# Reading an Arginine-Rich Face with an Antibody

Let me start with one arginine. It sits in an exposed loop, its positive charge facing the antibody, with glutamates close by and more arginines along a neighbouring helix. How should a binder answer a surface like that?

The target is a probable branched-chain-amino-acid aminotransferase from a Rhodospirillaceae bacterium, possibly one domain of it. The binder is an antibody Fv. Every structure and every ranking here is computed; nobody has measured binding.

Target sequence: MSTARYSMLSQVDDWSSGAAWVDGKFVPAGLAAVSVFDWGFTRSDVTYDVVHVWRGQFFRLADHISRFRRSVAGLRMELRLSDIELSEILHGCVRRSGLRDAYVAMILTRGEPNPKWPKRLPSAFKGSNKLVC

Starting design, heavy-chain then light-chain: VH: DVQLQESGPSLVKPSQTLSLTCSVTGDTDIILLLSWIRKFPGNRLEYMGYVQYDGSTFYNPSLKSRISITRDTSKNQYYLDLNSVTTEDTATYYCANGSLKYWGQGTLVTVSA VL: DIVLTQSPATLSVTPGNSVSLSCRASQSISYFLHWYQQKSHESPRLLIKYADTLMSGIPSRFRGRGRGTRFRLSINSVETEDFGMYFCQQSQTNNLTFGGGTKLEIK

The two are predicted to dock like this:
């Protein structure tokens, strides 16, 4: 009872060290996680772009999003979010964290292979790409 | 649960500036990018532009020199100014979030002498 | 500008029958195509995002398909509550555009 309650209280209140967006949800940075079976972790099959926030404003956000999309295309991954929606997510992370000076990363991994899909070769990926911000 | 509500005059004379306010209540953290859309008589929808939480904007090129979208984050209010209106600007004006999932109820603005 | 052309302009259907609405883009928009319903005196309601993803709370009789330049919205067994206007909208670019709409009406 008290151990479970203690863990919940300590996790719920920690937006001040940052915010993330994972699996369609905003979470405190300390709760952001990806599976260890994600190929971004196991095979470094990942790309990212980092944008600076200074005095509450993003520096060259559109250029960073454009570069991120080029990197995503170069790895032949799909990002099913518009530039407007991606920008909304990044602003949401900053607003929830309350940070005015920060670095915000856009990260796309190959993802975790879908266990329902036929396995062929160990190097072949069958699954959906995963965005982490 | 977030609510968006457009407000402003329902009648504007030609050559004047159309000014509208979008007020956001409820779960205001959901609204990080506020869009304006208008619907003309005859059911044609036109995206007008947006303002982001940090004040940066995008405007439809067809409205470029006439439009200004601003915000006051402390009041959770967003503003549309459209200059030099004509009768062709008569429409129902909506505010919405960036993904266009949450919409206000719309306000009809008539431009008439 | 990306032009979205919807057809037909009007579609008359008896409740219980199925229909399919078309949206064609002037250039590839990949899967960045979304479908809205708008009834009289209401705001647009988002039905489907990214061509085929049904929004929470939208009945499963709605189905979206397409990629690139050709998209369709299907409604299996139309109900009386489904009558109204349907719009497609693209988000491939920040200058969002809408189709001209299809009016779904009772036959």

Numbers simply count along each chain. That loop arginine is Arg80. At the start, light-chain Asp52 forms a salt bridge with it and light-chain Tyr50 packs against it. The heavy-chain covers the helix carrying Glu88, His91, Arg95 and Arg96. I always name the chain for binder residues; the rest belong to the target.

## CDR-H1 on the helix

Step 1 combines heavy-chain L32Y with light-chain Y31F. Heavy-chain Leu32, in CDR-H1, packs on Glu88, His91, Gly92 and Arg95. Light-chain Tyr31, in CDR-L1, packs on Glu78, Leu79 and Arg80 and hydrogen-bonds to Leu79's backbone. The pair comes out ahead in the prediction and becomes the running best. Heavy-chain Tyr32 keeps the old packing, adds Phe26 and hydrogen-bonds to Arg96; light-chain Phe31 keeps its packing but loses its hydrogen bond. Perhaps a side chain both aromatic and polar suits this charged helix better than plain grease, though the two changes aren't separated.

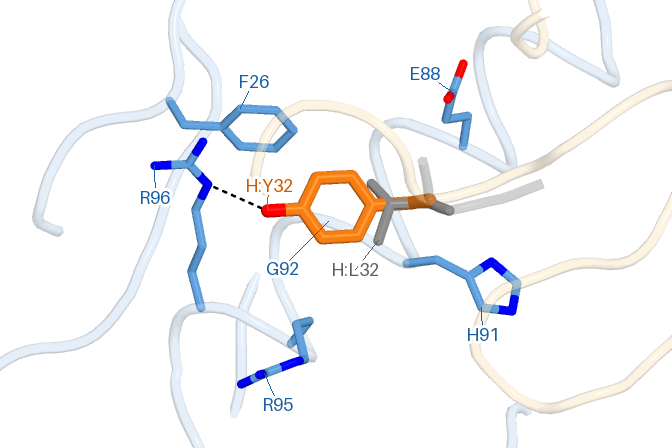
Heavy-chain L32Y near Phe26, Glu88, His91, Gly92, Arg95 and Arg96, with the old side chain gray, the new one orange and target residues blue. Only one of the repeated predictions is pictured each time, with dashes for its possible hydrogen bonds; some don't hold up in repeat predictions, and the text doesn't count them.

Step 2 returns to that tyrosine with heavy-chain Y32N, plus S56G in CDR-H2, where the serine only grazes His91. The new pair is expected to help, and it is carried forward. Heavy-chain Asn32 gives up Phe26 and Arg96 but hydrogen-bonds to Arg95, while heavy-chain Asp29 now forms a salt bridge with Arg96. A plausible reading is that a short polar side chain is enough here. Heavy-chain Gly56 has no steady contact, and its share is unknown.

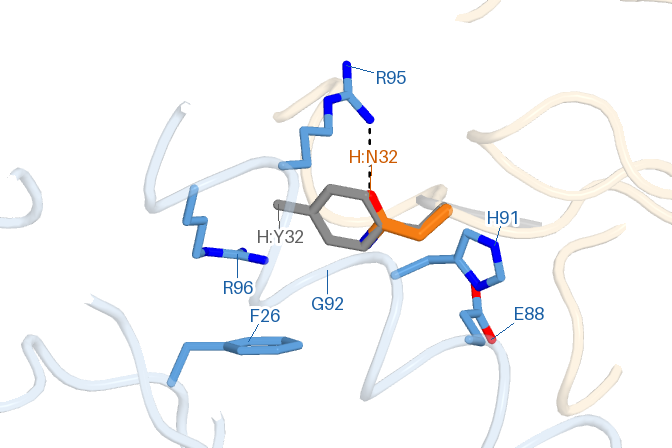
Heavy-chain Y32N near Phe26, Glu88, His91, Gly92, Arg95 and Arg96.

## The CDR-H3 glycine and its surroundings

Step 3 pairs heavy-chain G98N with light-chain D52V. Heavy-chain Gly98, in CDR-H3, offers its backbone to Glu88; light-chain Asp52, in CDR-L2, holds its salt bridge with Arg80. This one falls far behind the running best, which stays. The model now places the antibody differently: heavy-chain Asn98 still hydrogen-bonds to Glu88, but light-chain Val52 has no steady contact. Valine cannot answer a positive charge, which may contribute, but the shifted pose prevents a clean assignment.

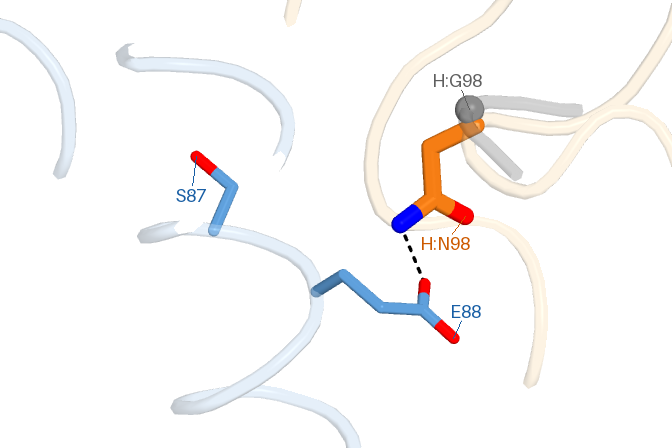
Heavy-chain G98N near Ser87 and Glu88, with the old binder laid onto the new pose.

Step 4 makes four changes: heavy-chain D54S and G98I, light-chain Y50F and L96T. Heavy-chain Asp54, in CDR-H2, packs on Gln57 and hydrogen-bonds to His91 and Phe58's backbone. Light-chain Tyr50 packs on Arg80 and Leu81 and hydrogen-bonds to Glu85; light-chain Leu96, in CDR-L3, packs on Ile84. The set is expected to hurt badly, so the running best holds. Heavy-chain Ser54 and light-chain Thr96 touch nothing steadily, light-chain Phe50 loses the Glu85 bond, and heavy-chain Ile98 packs on Ile84, Glu85 and Glu88 without the glycine's backbone bond. Lost polar contacts probably matter, but which ones we can't say.

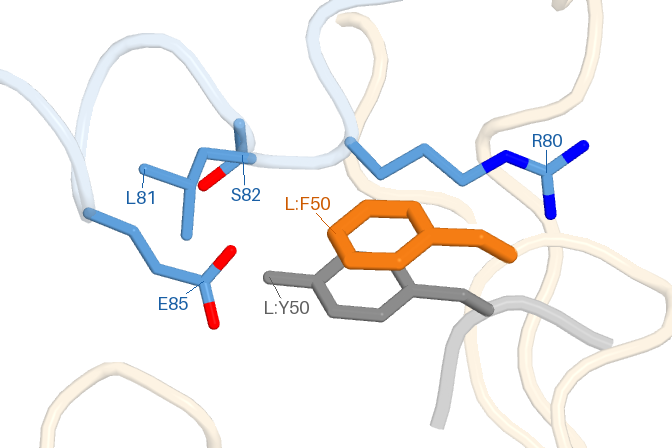
Light-chain Y50F near Arg80, Leu81, Ser82 and Glu85.

Step 5 changes heavy-chain I31E, N32S and Y50F, with light-chain F31I. Heavy-chain Ile31 offers its backbone to Arg95, heavy-chain Asn32 spans Glu88 to Arg95, and heavy-chain Tyr50, in CDR-H2, packs on Ile84. In the prediction this comes out far behind, and nothing is kept. Heavy-chain Glu31, heavy-chain Ser32 and light-chain Ile31 all lack steady contacts; heavy-chain Phe50 still packs, on Asp83 and Ile84. The likely trouble is the broad loss of CDR-H1's grip, not any one change we can name.

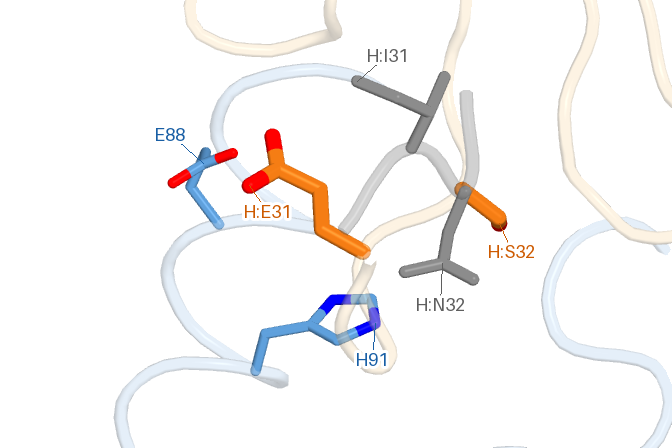
Heavy-chain N32S and I31E near Glu88 and His91, with the old binder laid onto the new pose.

## CDR-H2 above His91

Step 6 brings heavy-chain Q52A and G56S together with light-chain A51V and T53E. Heavy-chain Gln52 packs on His91 and hydrogen-bonds to it and to Ser87. Light-chain Thr53, in CDR-L2, hydrogen-bonds to Arg80; heavy-chain Gly56 and light-chain Ala51 have no steady contacts. The prediction puts this set ahead, and all four changes join the running best. Heavy-chain Ala52 keeps only packing on His91, heavy-chain Ser56 grazes it, light-chain Val51 remains out of contact, and light-chain Glu53 forms a salt bridge with Arg80. Opposite charges make that last contact sensible, but nothing here isolates it as the cause.

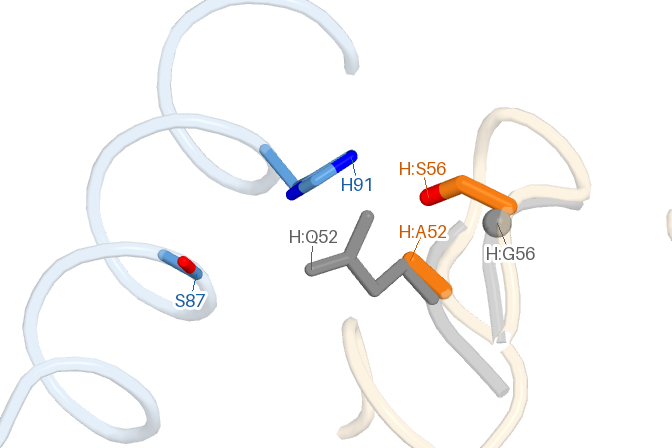
Heavy-chain Q52A and G56S near Ser87 and His91.

Step 7 puts bulk into the same region: heavy-chain N32H, A52L and D54Y, with light-chain N94L. Before the change, heavy-chain Asp54 holds His91 and Phe58's backbone, and light-chain Asn94, in CDR-L3, packs on Ile84. The result is behind, and the running best stands. Contacts actually multiply: heavy-chain Tyr54 reaches Gly56, Val94 and Arg95, heavy-chain His32 touches Phe26, heavy-chain Leu52 adds Ser87, and light-chain Leu94 adds Asp83. What disappears is heavy-chain Asp54's side-chain hydrogen bonding, possibly a poor trade for size.

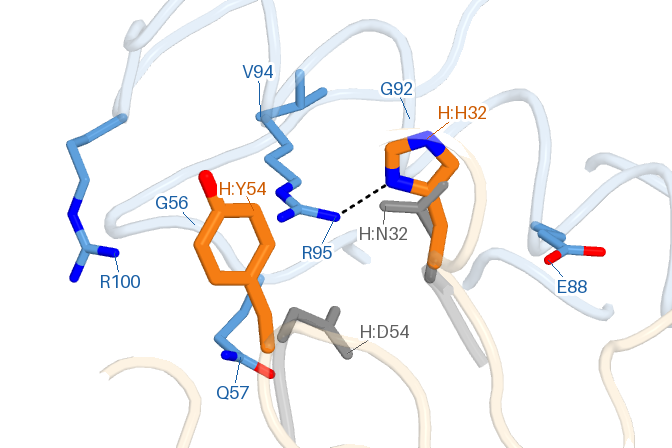
Heavy-chain N32H and D54Y near Gly56, Gln57, Glu88, Gly92, Val94, Arg95 and Arg100.

## The light-chain around Arg80, and CDR-H3 again

Step 8 tests light-chain F31Y with D52E. Light-chain Phe31 packs on Glu78, Leu79 and Arg80, and light-chain Asp52 still pairs with Arg80. The outcome is level, so the running best is unchanged. Light-chain Tyr31 regains the bond to Leu79's backbone, but light-chain Glu52 only brushes Arg80, and light-chain Glu53 loses its salt bridge. Gains and losses may offset; the same charge on a longer side chain doesn't guarantee the same contact.

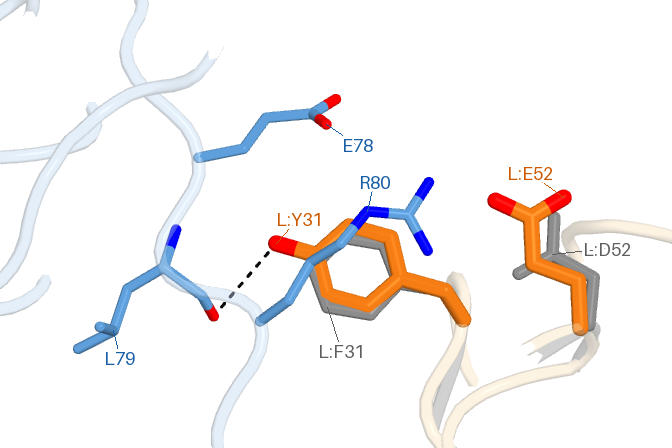
Light-chain F31Y and D52E near Glu78, Leu79 and Arg80.

Step 9 returns to CDR-H3 with heavy-chain G98Y and S99N. The glycine's backbone bonds to Glu88; heavy-chain Ser99 packs on Glu85 and also offers its backbone to Glu88. This pair comes out behind and is dropped. Heavy-chain Tyr98 packs on Ile84, Glu85 and Glu88 and hydrogen-bonds to Glu85, yet both backbone bonds vanish and heavy-chain Asn99 has no steady contact. The bulk of tyrosine may disturb this tight patch.

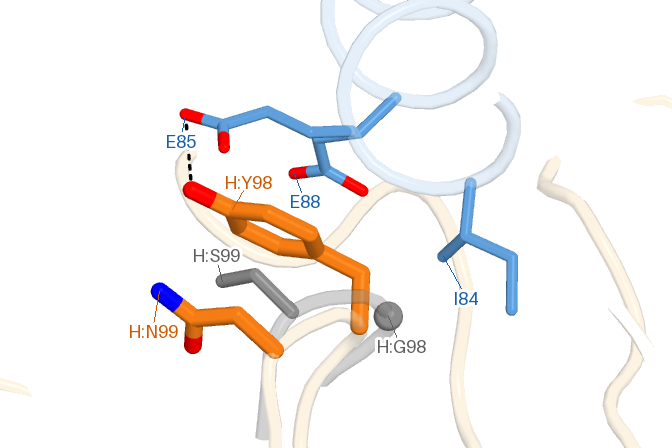
Heavy-chain G98Y and S99N near Ile84, Glu85 and Glu88.

Step 10 spreads out: heavy-chain D29E and F58L, light-chain F32Y and E53Q. Heavy-chain Asp29 forms a salt bridge with Arg96, light-chain Phe32 packs on Leu81 and Ser82, and heavy-chain Phe58 touches nothing steadily. The prediction sees no real difference, so nothing moves forward. Heavy-chain Glu29 keeps packing but loses the salt bridge, and light-chain Gln53 only skims Arg80. Light-chain Tyr32 adds hydrogen bonds to Arg69 and Leu79's backbone, perhaps compensating. Heavy-chain Leu58 remains without contact.

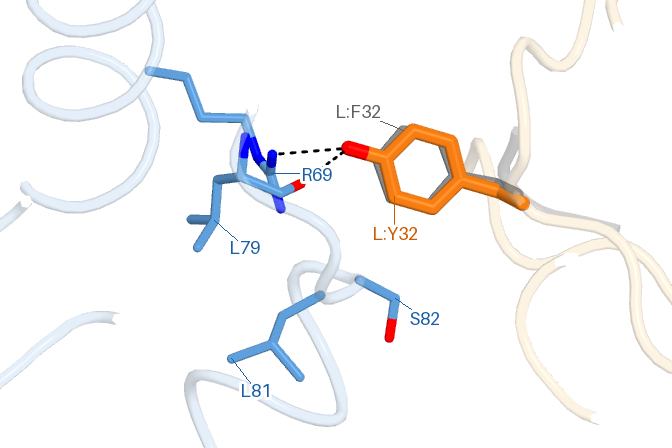
Light-chain F32Y near Arg69, Leu79, Leu81 and Ser82.

## Charge and size on both chains

Step 11 joins heavy-chain N32T to light-chain D52R. Heavy-chain Asn32 hydrogen-bonds to Arg95; light-chain Asp52 pairs with Arg80. Again the design is predicted to be on a par with the running best, which remains. Heavy-chain Thr32 bonds to Glu88's backbone, staying small and polar. Light-chain Arg52, however, sets like charge beside Arg80, and the contacts don't explain why that carries no visible penalty.

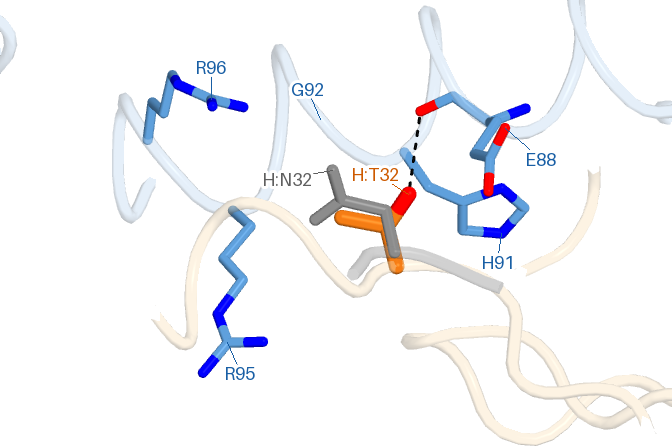
Heavy-chain N32T near Glu88, His91, Gly92, Arg95 and Arg96.

Step 12 cuts two tyrosines, heavy-chain Y50A and light-chain Y50L. The first packs on Ile84; the second packs on Arg80 and Leu81 and hydrogen-bonds to Glu85 and Ser82's backbone. Together the changes are expected to hurt, and the running best stays. Heavy-chain Ala50 reaches nothing steadily, while light-chain Leu50 keeps Arg80 but loses the rest. Missing aromatic bulk and polar contacts are plausible reasons, with the two positions unresolved.

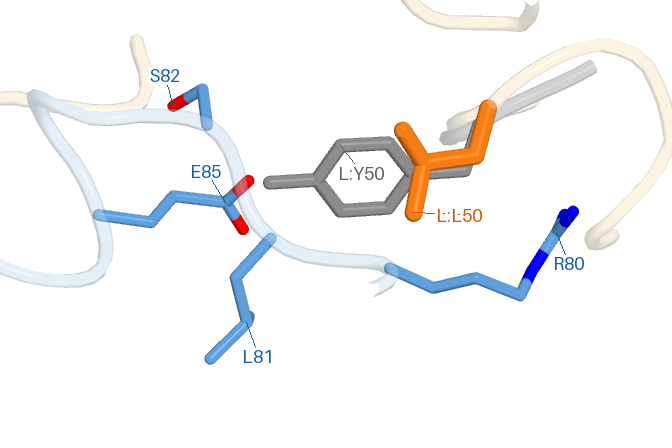
Light-chain Y50L near Arg80, Leu81, Ser82 and Glu85.

Step 13 takes heavy-chain D29L and N32S with light-chain F32Y and E53K. The old acids, heavy-chain Asp29 and light-chain Glu53, pair with Arg96 and Arg80. Surprisingly, perhaps, the prediction is about even, and no change is adopted. Heavy-chain Leu29 still packs on both helix arginines, heavy-chain Ser32 still bonds to Arg95, and light-chain Tyr32 bonds to Arg69 and Leu79's backbone. Light-chain Lys53 has no steady contact. Those surviving and added polar contacts may cover the lost charge pairs.

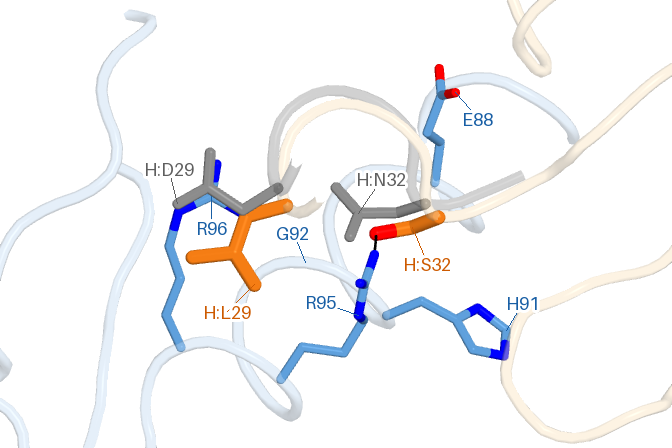
Heavy-chain N32S and D29L near Glu88, His91, Gly92, Arg95 and Arg96.

Step 14 stays on the light-chain with F31I and Y50N, replacing two aromatics that pack around Arg80. It ranks much like its parent, and the running best is kept. Light-chain Ile31 packs only on Arg80; light-chain Asn50 loses Glu85 but hydrogen-bonds to Arg80's backbone. That polar replacement may soften the loss of packing.

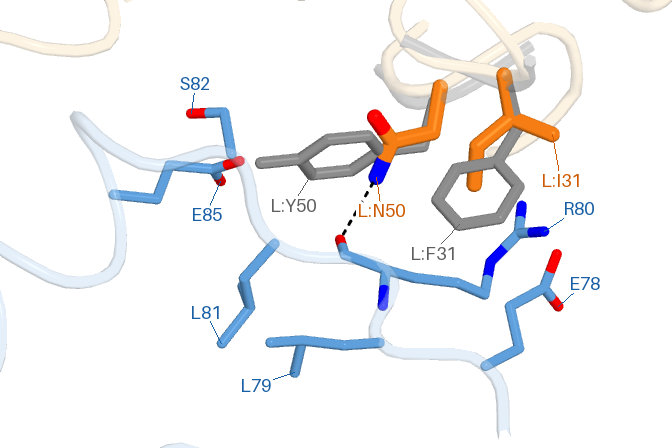
Light-chain Y50N and F31I near Glu78, Leu79, Arg80, Leu81, Ser82 and Glu85.

Step 15 combines heavy-chain T28I with light-chain F31Y. Heavy-chain Thr28, in CDR-H1, meets Arg95 through its backbone. The score sheet, so to speak, doesn't move, and neither does the running best. Heavy-chain Ile28 keeps that backbone bond, as one might expect when the side chain isn't making it; light-chain Tyr31 again adds Leu79's backbone.

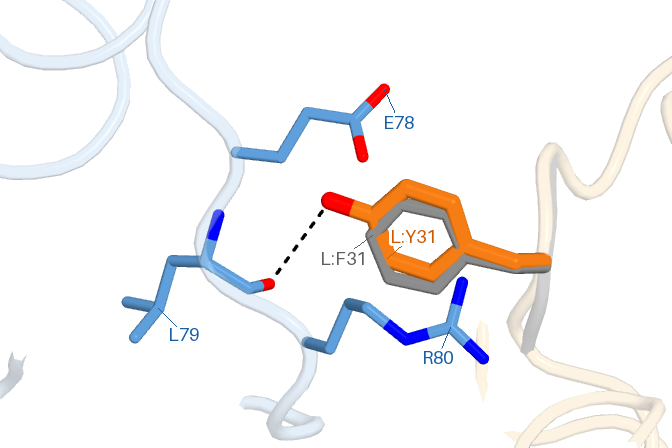
Light-chain F31Y near Glu78, Leu79 and Arg80.

Step 16 is heavy-chain Y53F with light-chain N94L. Heavy-chain Tyr53, in CDR-H2, packs on His91 and Arg95. No clear change is predicted, so the parent is retained. Heavy-chain Phe53 still packs on Arg95 but not His91, and light-chain Leu94 adds Asp83 to Ile84. The lost hydroxyl had no hydrogen bond to the target, which fits the quiet result.

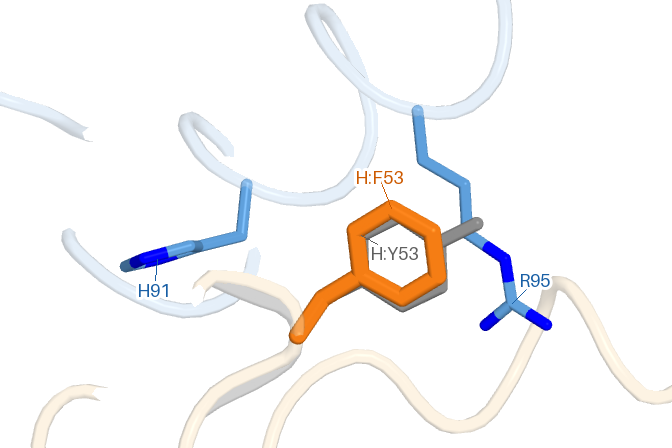
Heavy-chain Y53F near His91 and Arg95.

Step 17 places heavy-chain G98F beside light-chain S91T, whose serine barely meets Ser82. The prediction drops it far behind, and the running best stands. Light-chain Thr91 now packs on Ser82, and heavy-chain Phe98 packs on Glu85 and Glu88, but the glycine's backbone bond is gone, as is heavy-chain Asp29's salt bridge with Arg96. A large nonpolar ring is probably a poor match for two glutamates.

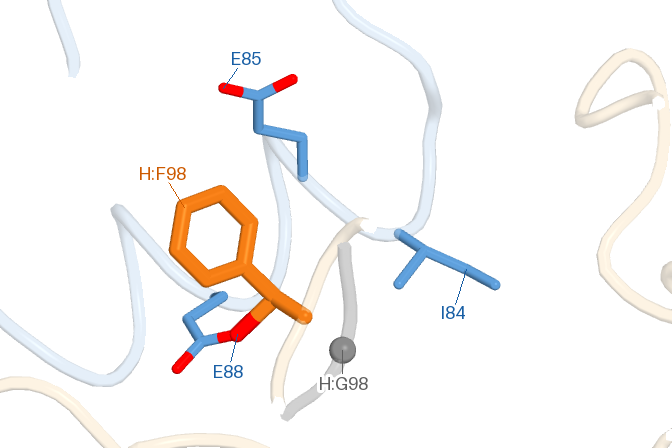
Heavy-chain G98F near Ile84, Glu85 and Glu88.

## What this target wants

The overall best is the design from step 6, ranked far above the start, with a confidently predicted interface. It differs from the start by heavy-chain L32N and Q52A and light-chain Y31F, A51V and T53E.

Final design, heavy-chain then light-chain: VH: DVQLQESGPSLVKPSQTLSLTCSVTGDTDIINLLSWIRKFPGNRLEYMGYVAYDGSTFYNPSLKSRISITRDTSKNQYYLDLNSVTTEDTATYYCANGSLKYWGQGTLVTVSA VL: DIVLTQSPATLSVTPGNSVSLSCRASQSISFFLHWYQQKSHESPRLLIKYVDELMSGIPSRFRGRGRGTRFRLSINSVETEDFGMYFCQQSQTNNLTFGGGTKLEIK

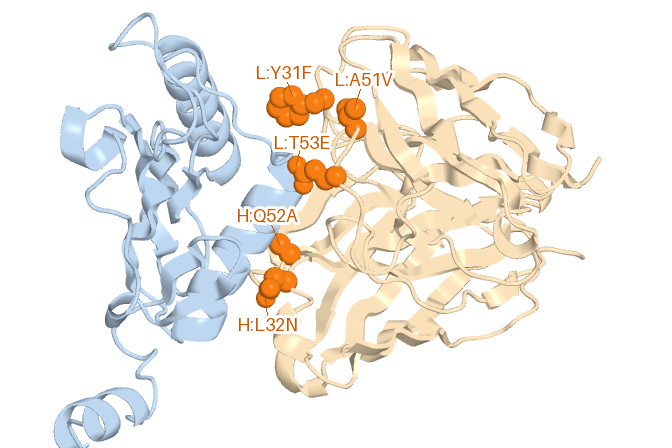
The whole final complex, target pale blue and binder pale orange, with side chains that differ from the start as orange spheres.

The predictions favor leaving heavy-chain 98 as glycine: asparagine, isoleucine, tyrosine and phenylalanine all fall behind there, though always with company. At heavy-chain 32, facing Glu88 and Arg95, they favor something small and polar; asparagine leads, while threonine and serine can hold level. Keep heavy-chain Asp54 for His91, since both sets that replace it lose ground, and keep an aromatic at heavy-chain 50 over Ile84, a more tentative lesson.

Around Arg80, acids at light-chain 52 and 53 make chemical sense, but several replacements rank evenly, so treat them as reasonable choices, not requirements. Light-chain 31 accepts phenylalanine or tyrosine, and light-chain 32 likewise. Above all, avoid buying extra contact with bulk in CDR-H3 or at heavy-chain 54: here, more touching doesn't reliably mean stronger predicted binding.